# Antibody variants against a bacterial Activator of Hsp90 ATPase homolog 1-like protein

The target is a bacterial Activator of Hsp90 ATPase homolog 1-like protein, possibly a single domain of it. The site spans several β-strands, an adjoining loop and parts of nearby helices.

Target sequence: MQNVPATVFYFPTADALKAFHRFDVTQTHVSQGGDSVALWTVTGYDRNSGQNTALADFHARGMAETFRDMCAVVSG

Starting antibody Fv (VH and VL): VH: QVQLVQSGAEVKKPGASVKVSCKASGYTYDNLSANWMRQAPGQGLEWMGWINSRANIIKYADKFQGRVTFTLDTSISTAYMELSRLRSDDTAVYYCARGEYFEPFILVYWGQGTLVTVSS VL: DVVMTQSPLSLPVTLGQPASISCRSSQSLLDFFGNYMLHWYLQKPGQSPQLLIYKASNRASGVPDRFSGSGSGTDFTLKISRVEAEDVGVYYCMQTVEWPLTFGQGTKLEIK

All structures and binding effects described here are computed, with none measured. Heavy and light chain residues carry the prefixes H: and L:, while target residues have no prefix. Numbering is sequential along each chain. Each substitution is made in the working design, the best variant so far, and compared with it.

## L:Val97Tyr

L:Val97, in CDR-L3, grazes Pro12 and Thr13 in the target loop. The tyrosine variant shows essentially unchanged predicted binding, so the starting Fv remains the working design. The ring also brushes Asp15, while L:Glu98 comes close to that residue's like charge. The added contact is probably too marginal to help.

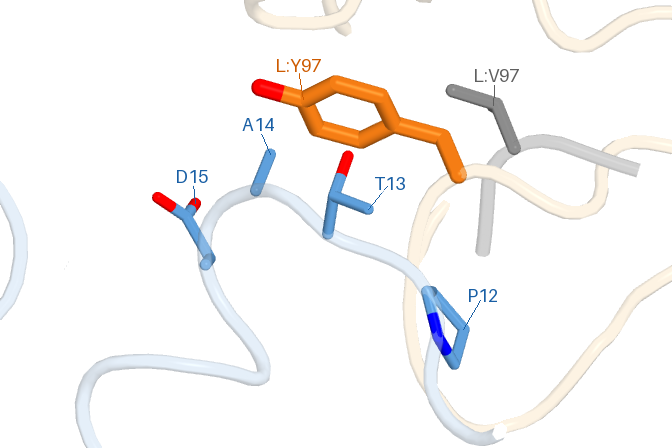
L:Val97Tyr, with the old side chain in gray, the new one in orange and target residues Pro12 to Asp15 in blue. Each close-up shows one of several predicted models, with close polar atoms joined by dashes; the text follows the consensus of the predictions, so the two can differ.

## H:Asn31Val

H:Asn31, in CDR-H1, has no lasting contact with the target. The predicted outcome for valine is a gain of affinity, and this becomes the working design. Valine only skims Val30, and H:Tyr101 loses its contact with Leu39. A small nonpolar group may suit the surroundings of Val30, but the contacts explain little of the gain.

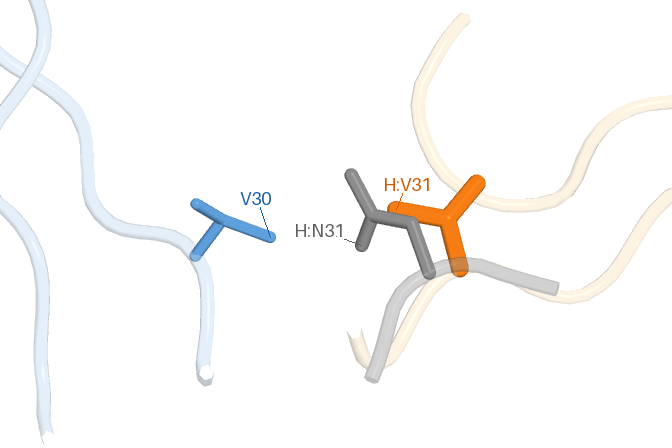
H:Asn31Val beside target Val30.

## L:Leu101Phe

L:Leu101, in CDR-L3, does not consistently reach the target. With phenylalanine in its place, predicted affinity rises sharply, and the substitution is kept. The ring rests on Pro12, plausibly giving the favorable stacking common between aromatics and proline. The heavy chain also gains hydrogen bonds: H:Tyr29 recovers its initial bond to Gln32, H:Asp30 bonds to the Ser31 backbone, and the backbones of H:Ala55 and Ala54 pair. The whole Fv may be better seated.

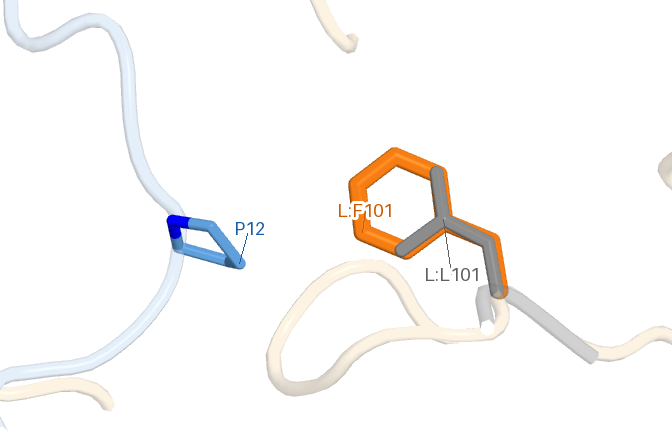
L:Leu101Phe beside target Pro12.

## H:Tyr29Arg

H:Tyr29, in CDR-H1, lies against Val30 and Gln32 and hydrogen-bonds to the latter. With arginine here, modelled binding appears diminished, and tyrosine stays. Arginine reaches the same residues but lacks the hydrogen bond. Nearby, H:Thr28 loses its backbone bond to Gly33, and H:Asp30 loosens its hold on Ser31. A flexible, charged side chain probably supports this loop less well than a flat ring.

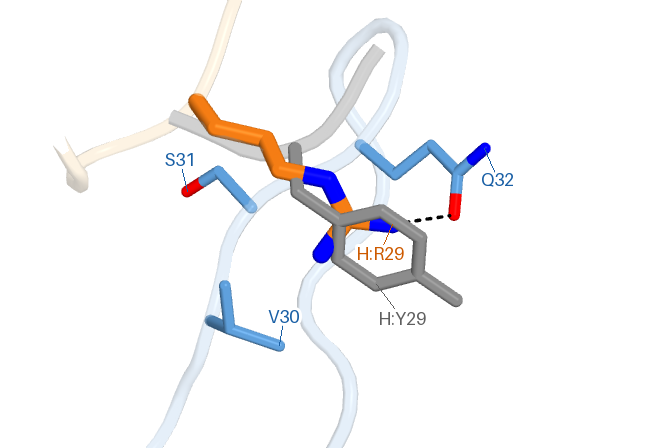
H:Tyr29Arg with target Val30, Ser31 and Gln32.

## L:Phe33Met

In the working design, L:Phe33 of CDR-L1 touches Val4 and Phe9 and shares a backbone hydrogen bond with Met1. Carrying methionine, the Fv is predicted to be a stronger binder, and it becomes the working design. Methionine retains only the Phe9 contact, while neighboring L:Phe32 leaves Met70 and settles against Phe9 and Phe11. The more pliable side chain may let its neighbor fit this aromatic patch.

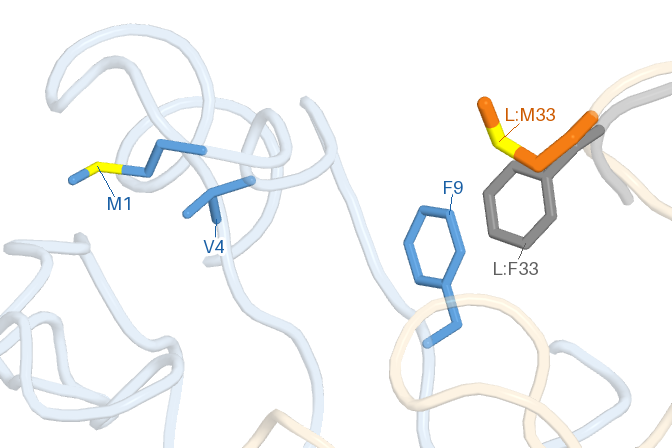
L:Phe33Met with target Met1, Val4 and Phe9.

## H:Ala55Ser

H:Ala55, in CDR-H2, sits against Tyr10 and Ala54 and pairs with the Ala54 backbone. The serine variant shows about the same computed binding and is not carried forward. Serine preserves these contacts, although H:Asn56 loses its hydrogen bonds to Gln51 and the Asn52 backbone. Either small side chain seems compatible with the backbone pairing.

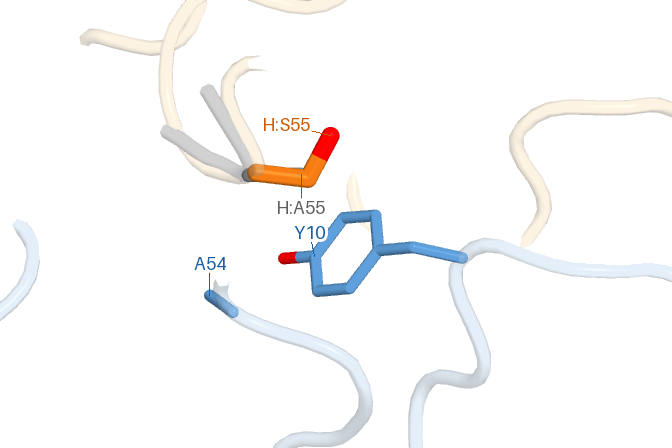
H:Ala55Ser with target Tyr10 and Ala54.

## H:Phe105Trp

H:Phe105, in CDR-H3, covers Tyr10, Phe11 and Pro12. The prediction for tryptophan is no real change in affinity, so phenylalanine remains. The larger ring meets the same residues, which suggests that phenylalanine already covers the useful surface.

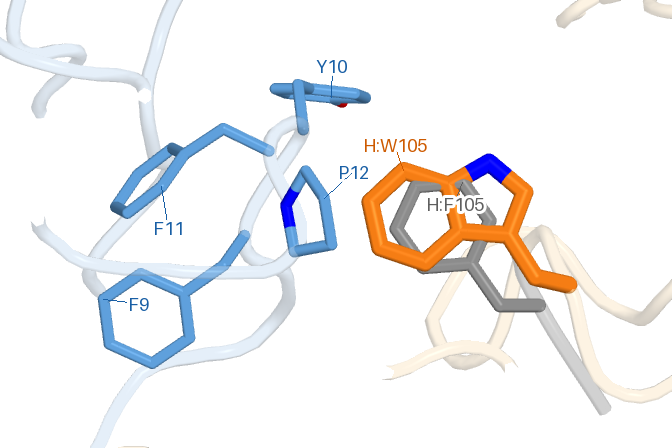
H:Phe105Trp with target residues Phe9 to Pro12.

## H:Phe102Leu

H:Phe102, in CDR-H3, makes only glancing contact with Thr7 and Val8 in the working design. When leucine replaces it, predicted affinity falls, and the substitution is dropped. Leucine actually sits more firmly against both residues, so the contacts do not explain the loss. The ring might help to shape CDR-H3.

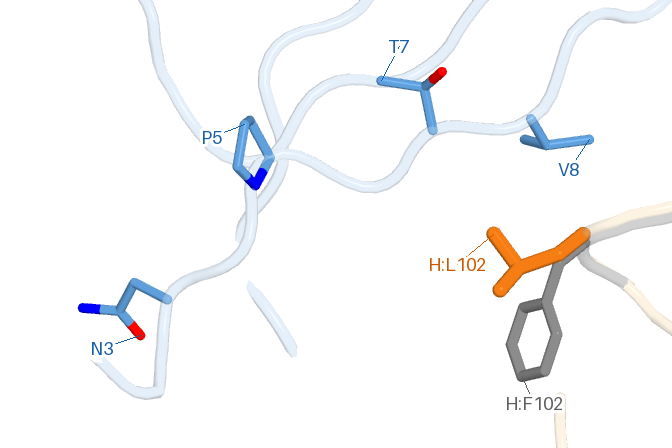
H:Phe102Leu with target Asn3, Pro5, Thr7 and Val8.

## H:Thr28Asn

H:Thr28, in CDR-H1, forms a main-chain hydrogen bond with Gly33. In the presence of asparagine, modelled binding appears unaffected, and threonine is retained. The bond persists, probably because it involves only backbone atoms that either residue supplies.

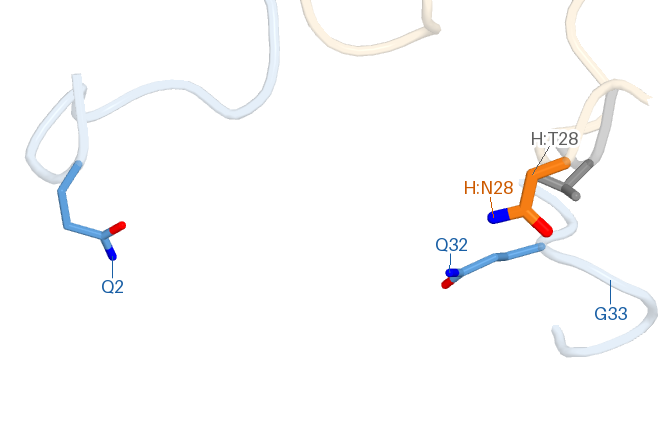
H:Thr28Asn with target Gln2, Gln32 and Gly33.

## H:Arg54His

H:Arg54, in CDR-H2, lies along Tyr10, forms a salt bridge with Asp57 and hydrogen-bonds to Tyr10, Thr28, Thr41 and the His29 backbone. Carrying histidine, the Fv is expected to bind far more weakly than the working design, which keeps arginine. Histidine touches Tyr10 and Val30 and hydrogen-bonds to Asp57, and H:Val31 closes against Val30, but the salt bridge and the other bonds disappear. Shorter and mostly neutral, histidine probably cannot span this polar network.

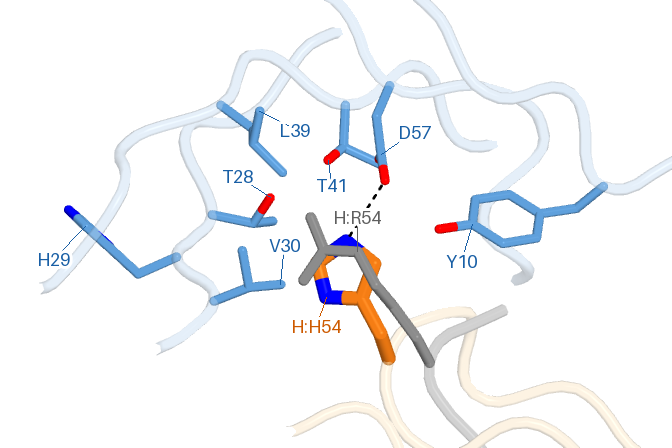
H:Arg54His with target residues including Tyr10, Thr28, Val30, Thr41 and Asp57.

## L:Glu98Phe

L:Glu98, in CDR-L3, just reaches Pro12. The phenylalanine variant shows much the same predicted binding and is set aside. Its ring leans on Thr13, while H:Asn56 loses its hydrogen bond to Gln51. These changes may offset each other, or both may matter little.

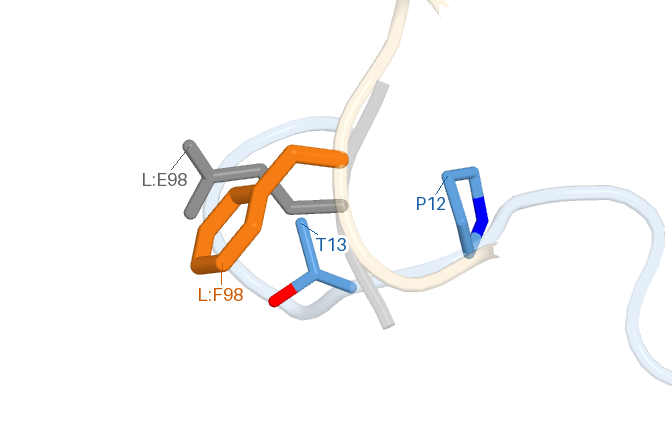
L:Glu98Phe with target Pro12 and Thr13.

## H:Tyr29Phe

This design removes the hydroxyl from H:Tyr29, which contacts Val30 and Gln32 and hydrogen-bonds to Gln32. The computed outcome is no appreciable change in affinity, and the working design keeps tyrosine. Phenylalanine lies against the same residues without the hydrogen bond, suggesting that the ring matters more than the hydroxyl.

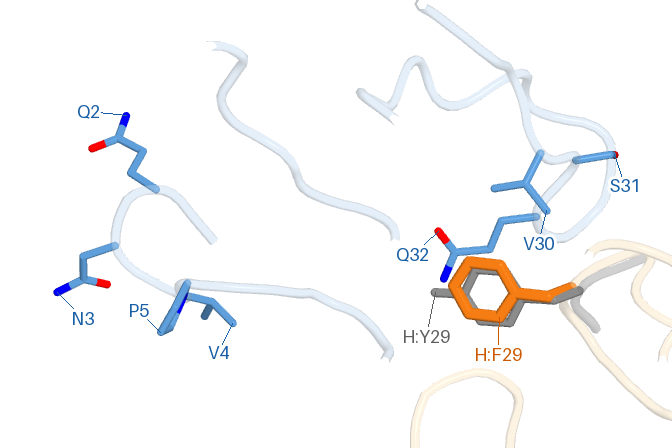
H:Tyr29Phe with target residues Gln2 to Pro5 and Val30 to Gln32.

## H:Tyr29Leu

Here a branched aliphatic side chain replaces the H:Tyr29 ring beside Val30 and Gln32. With leucine in the binder, predicted affinity falls, so tyrosine stays. Leucine still meets both residues and lacks the Gln32 hydrogen bond. Phenylalanine gives up that bond at no evident cost, so the losses with leucine and arginine probably reflect the missing aromatic face.

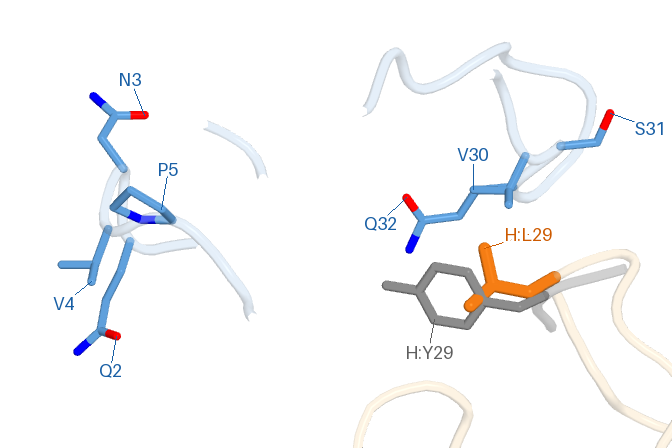
H:Tyr29Leu with target residues Gln2 to Pro5 and Val30 to Gln32.

## H:Tyr101Asp

H:Tyr101, in CDR-H3, rests against Val8 and hydrogen-bonds to Asp57. With aspartate here, modelled binding appears greatly diminished, and the substitution is discarded. Aspartate makes no stable contact with the target. H:Thr28 and H:Ala55 lose their backbone bonds to Gly33 and Ala54, respectively, and H:Ala55 parts from Tyr10. Aspartate is probably too short to replace the ring, and its charge may be unwelcome near Asp57.

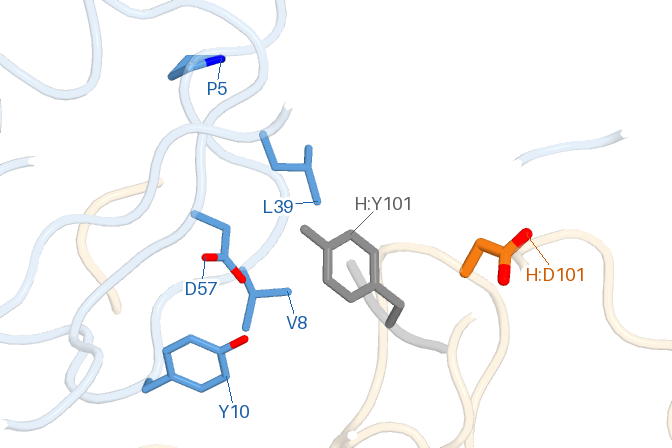
H:Tyr101Asp with target Pro5, Val8, Tyr10, Leu39 and Asp57.

## L:Val97Gln

This design puts a polar amide in place of L:Val97, which lightly touches Pro12 and Thr13. Carrying glutamine, the Fv is predicted to bind much like the working design, and valine remains. The contacts stay just as faint. Together with the tyrosine result, this suggests a tolerant position at the rim of the interface.

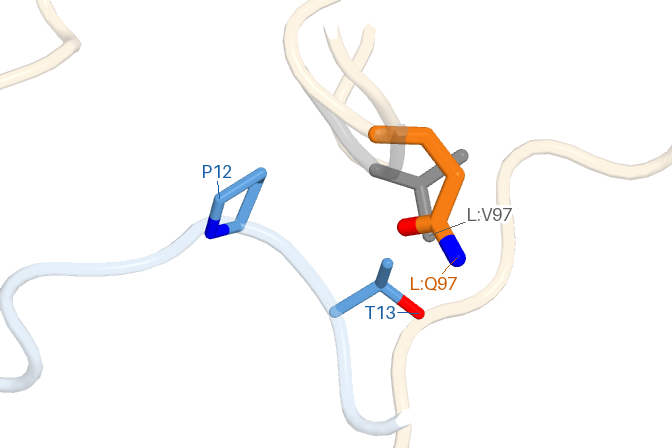
L:Val97Gln with target Pro12 and Thr13.

## H:Pro104Ala

H:Pro104, in CDR-H3, sits against Val8. The alanine variant shows greatly reduced predicted binding, so proline is kept. Alanine has no persistent target contact, and H:Asn56 loses its hydrogen bond to Gln51. Proline probably provides both a nonpolar surface for Val8 and a backbone constraint that holds the loop in shape.

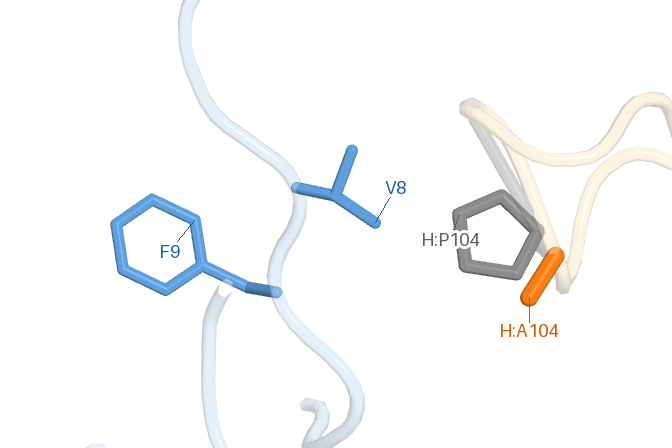
H:Pro104Ala with target Val8 and Phe9.

## L:Glu98Ile

This substitution removes the charge of L:Glu98, which has only slight contact with Pro12. The predicted outcome is essentially unchanged affinity, and glutamate stays. Isoleucine merely brushes Pro12 and Thr13. Acidic, aromatic and aliphatic side chains fare alike here, so the position probably contributes little.

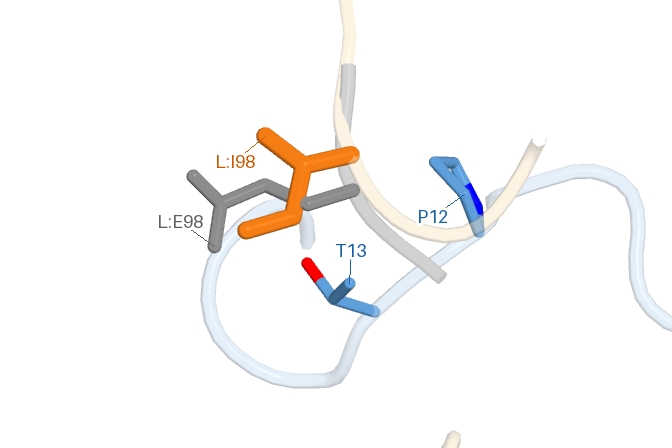
L:Glu98Ile with target Pro12 and Thr13.

## H:Asn31Val, L:Leu101Phe and L:Phe33Met together

The best design in the series carries these three substitutions. Its predicted binding is far better than that of the starting Fv, and its interface is modelled with moderate confidence.

Final sequence: VH: QVQLVQSGAEVKKPGASVKVSCKASGYTYDVLSANWMRQAPGQGLEWMGWINSRANIIKYADKFQGRVTFTLDTSISTAYMELSRLRSDDTAVYYCARGEYFEPFILVYWGQGTLVTVSS VL: DVVMTQSPLSLPVTLGQPASISCRSSQSLLDFMGNYMLHWYLQKPGQSPQLLIYKASNRASGVPDRFSGSGSGTDFTLKISRVEAEDVGVYYCMQTVEWPFTFGQGTKLEIK

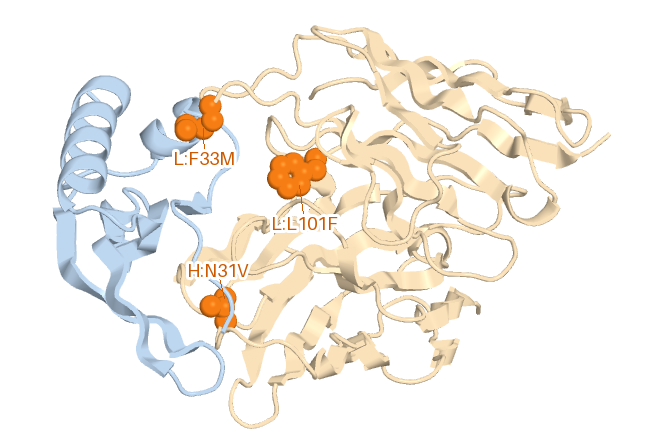
The final complex, with the target in pale blue, the binder in pale orange and side chains that differ from the start as orange spheres.

## What the target wants from a binder

The predictions favor a long, positively charged side chain at H:54, where arginine links Asp57, Tyr10 and the nearby threonines. They also favor tyrosine at H:101 and proline at H:104, both against Val8. The largest predicted losses come from replacing these three residues.

The target's stretch from Phe9 to Pro12 appears to suit nonpolar partners: phenylalanine at L:101 over Pro12, either phenylalanine or tryptophan at H:105, and methionine at L:33 beside L:Phe32. H:Trp50, H:Ile57 and L:Trp99 also cover this stretch but are not varied. In CDR-H1, the models prefer an aromatic ring at H:29 and valine over asparagine at H:31.

H:28 and H:55 make backbone hydrogen bonds and accept the conservative substitutions tried, while changes at L:97 and L:98 bring no predicted benefit. The predictions argue against histidine at H:54, a short acid at H:101, alanine at H:104, and giving up the aromatic ring at H:29 or H:102.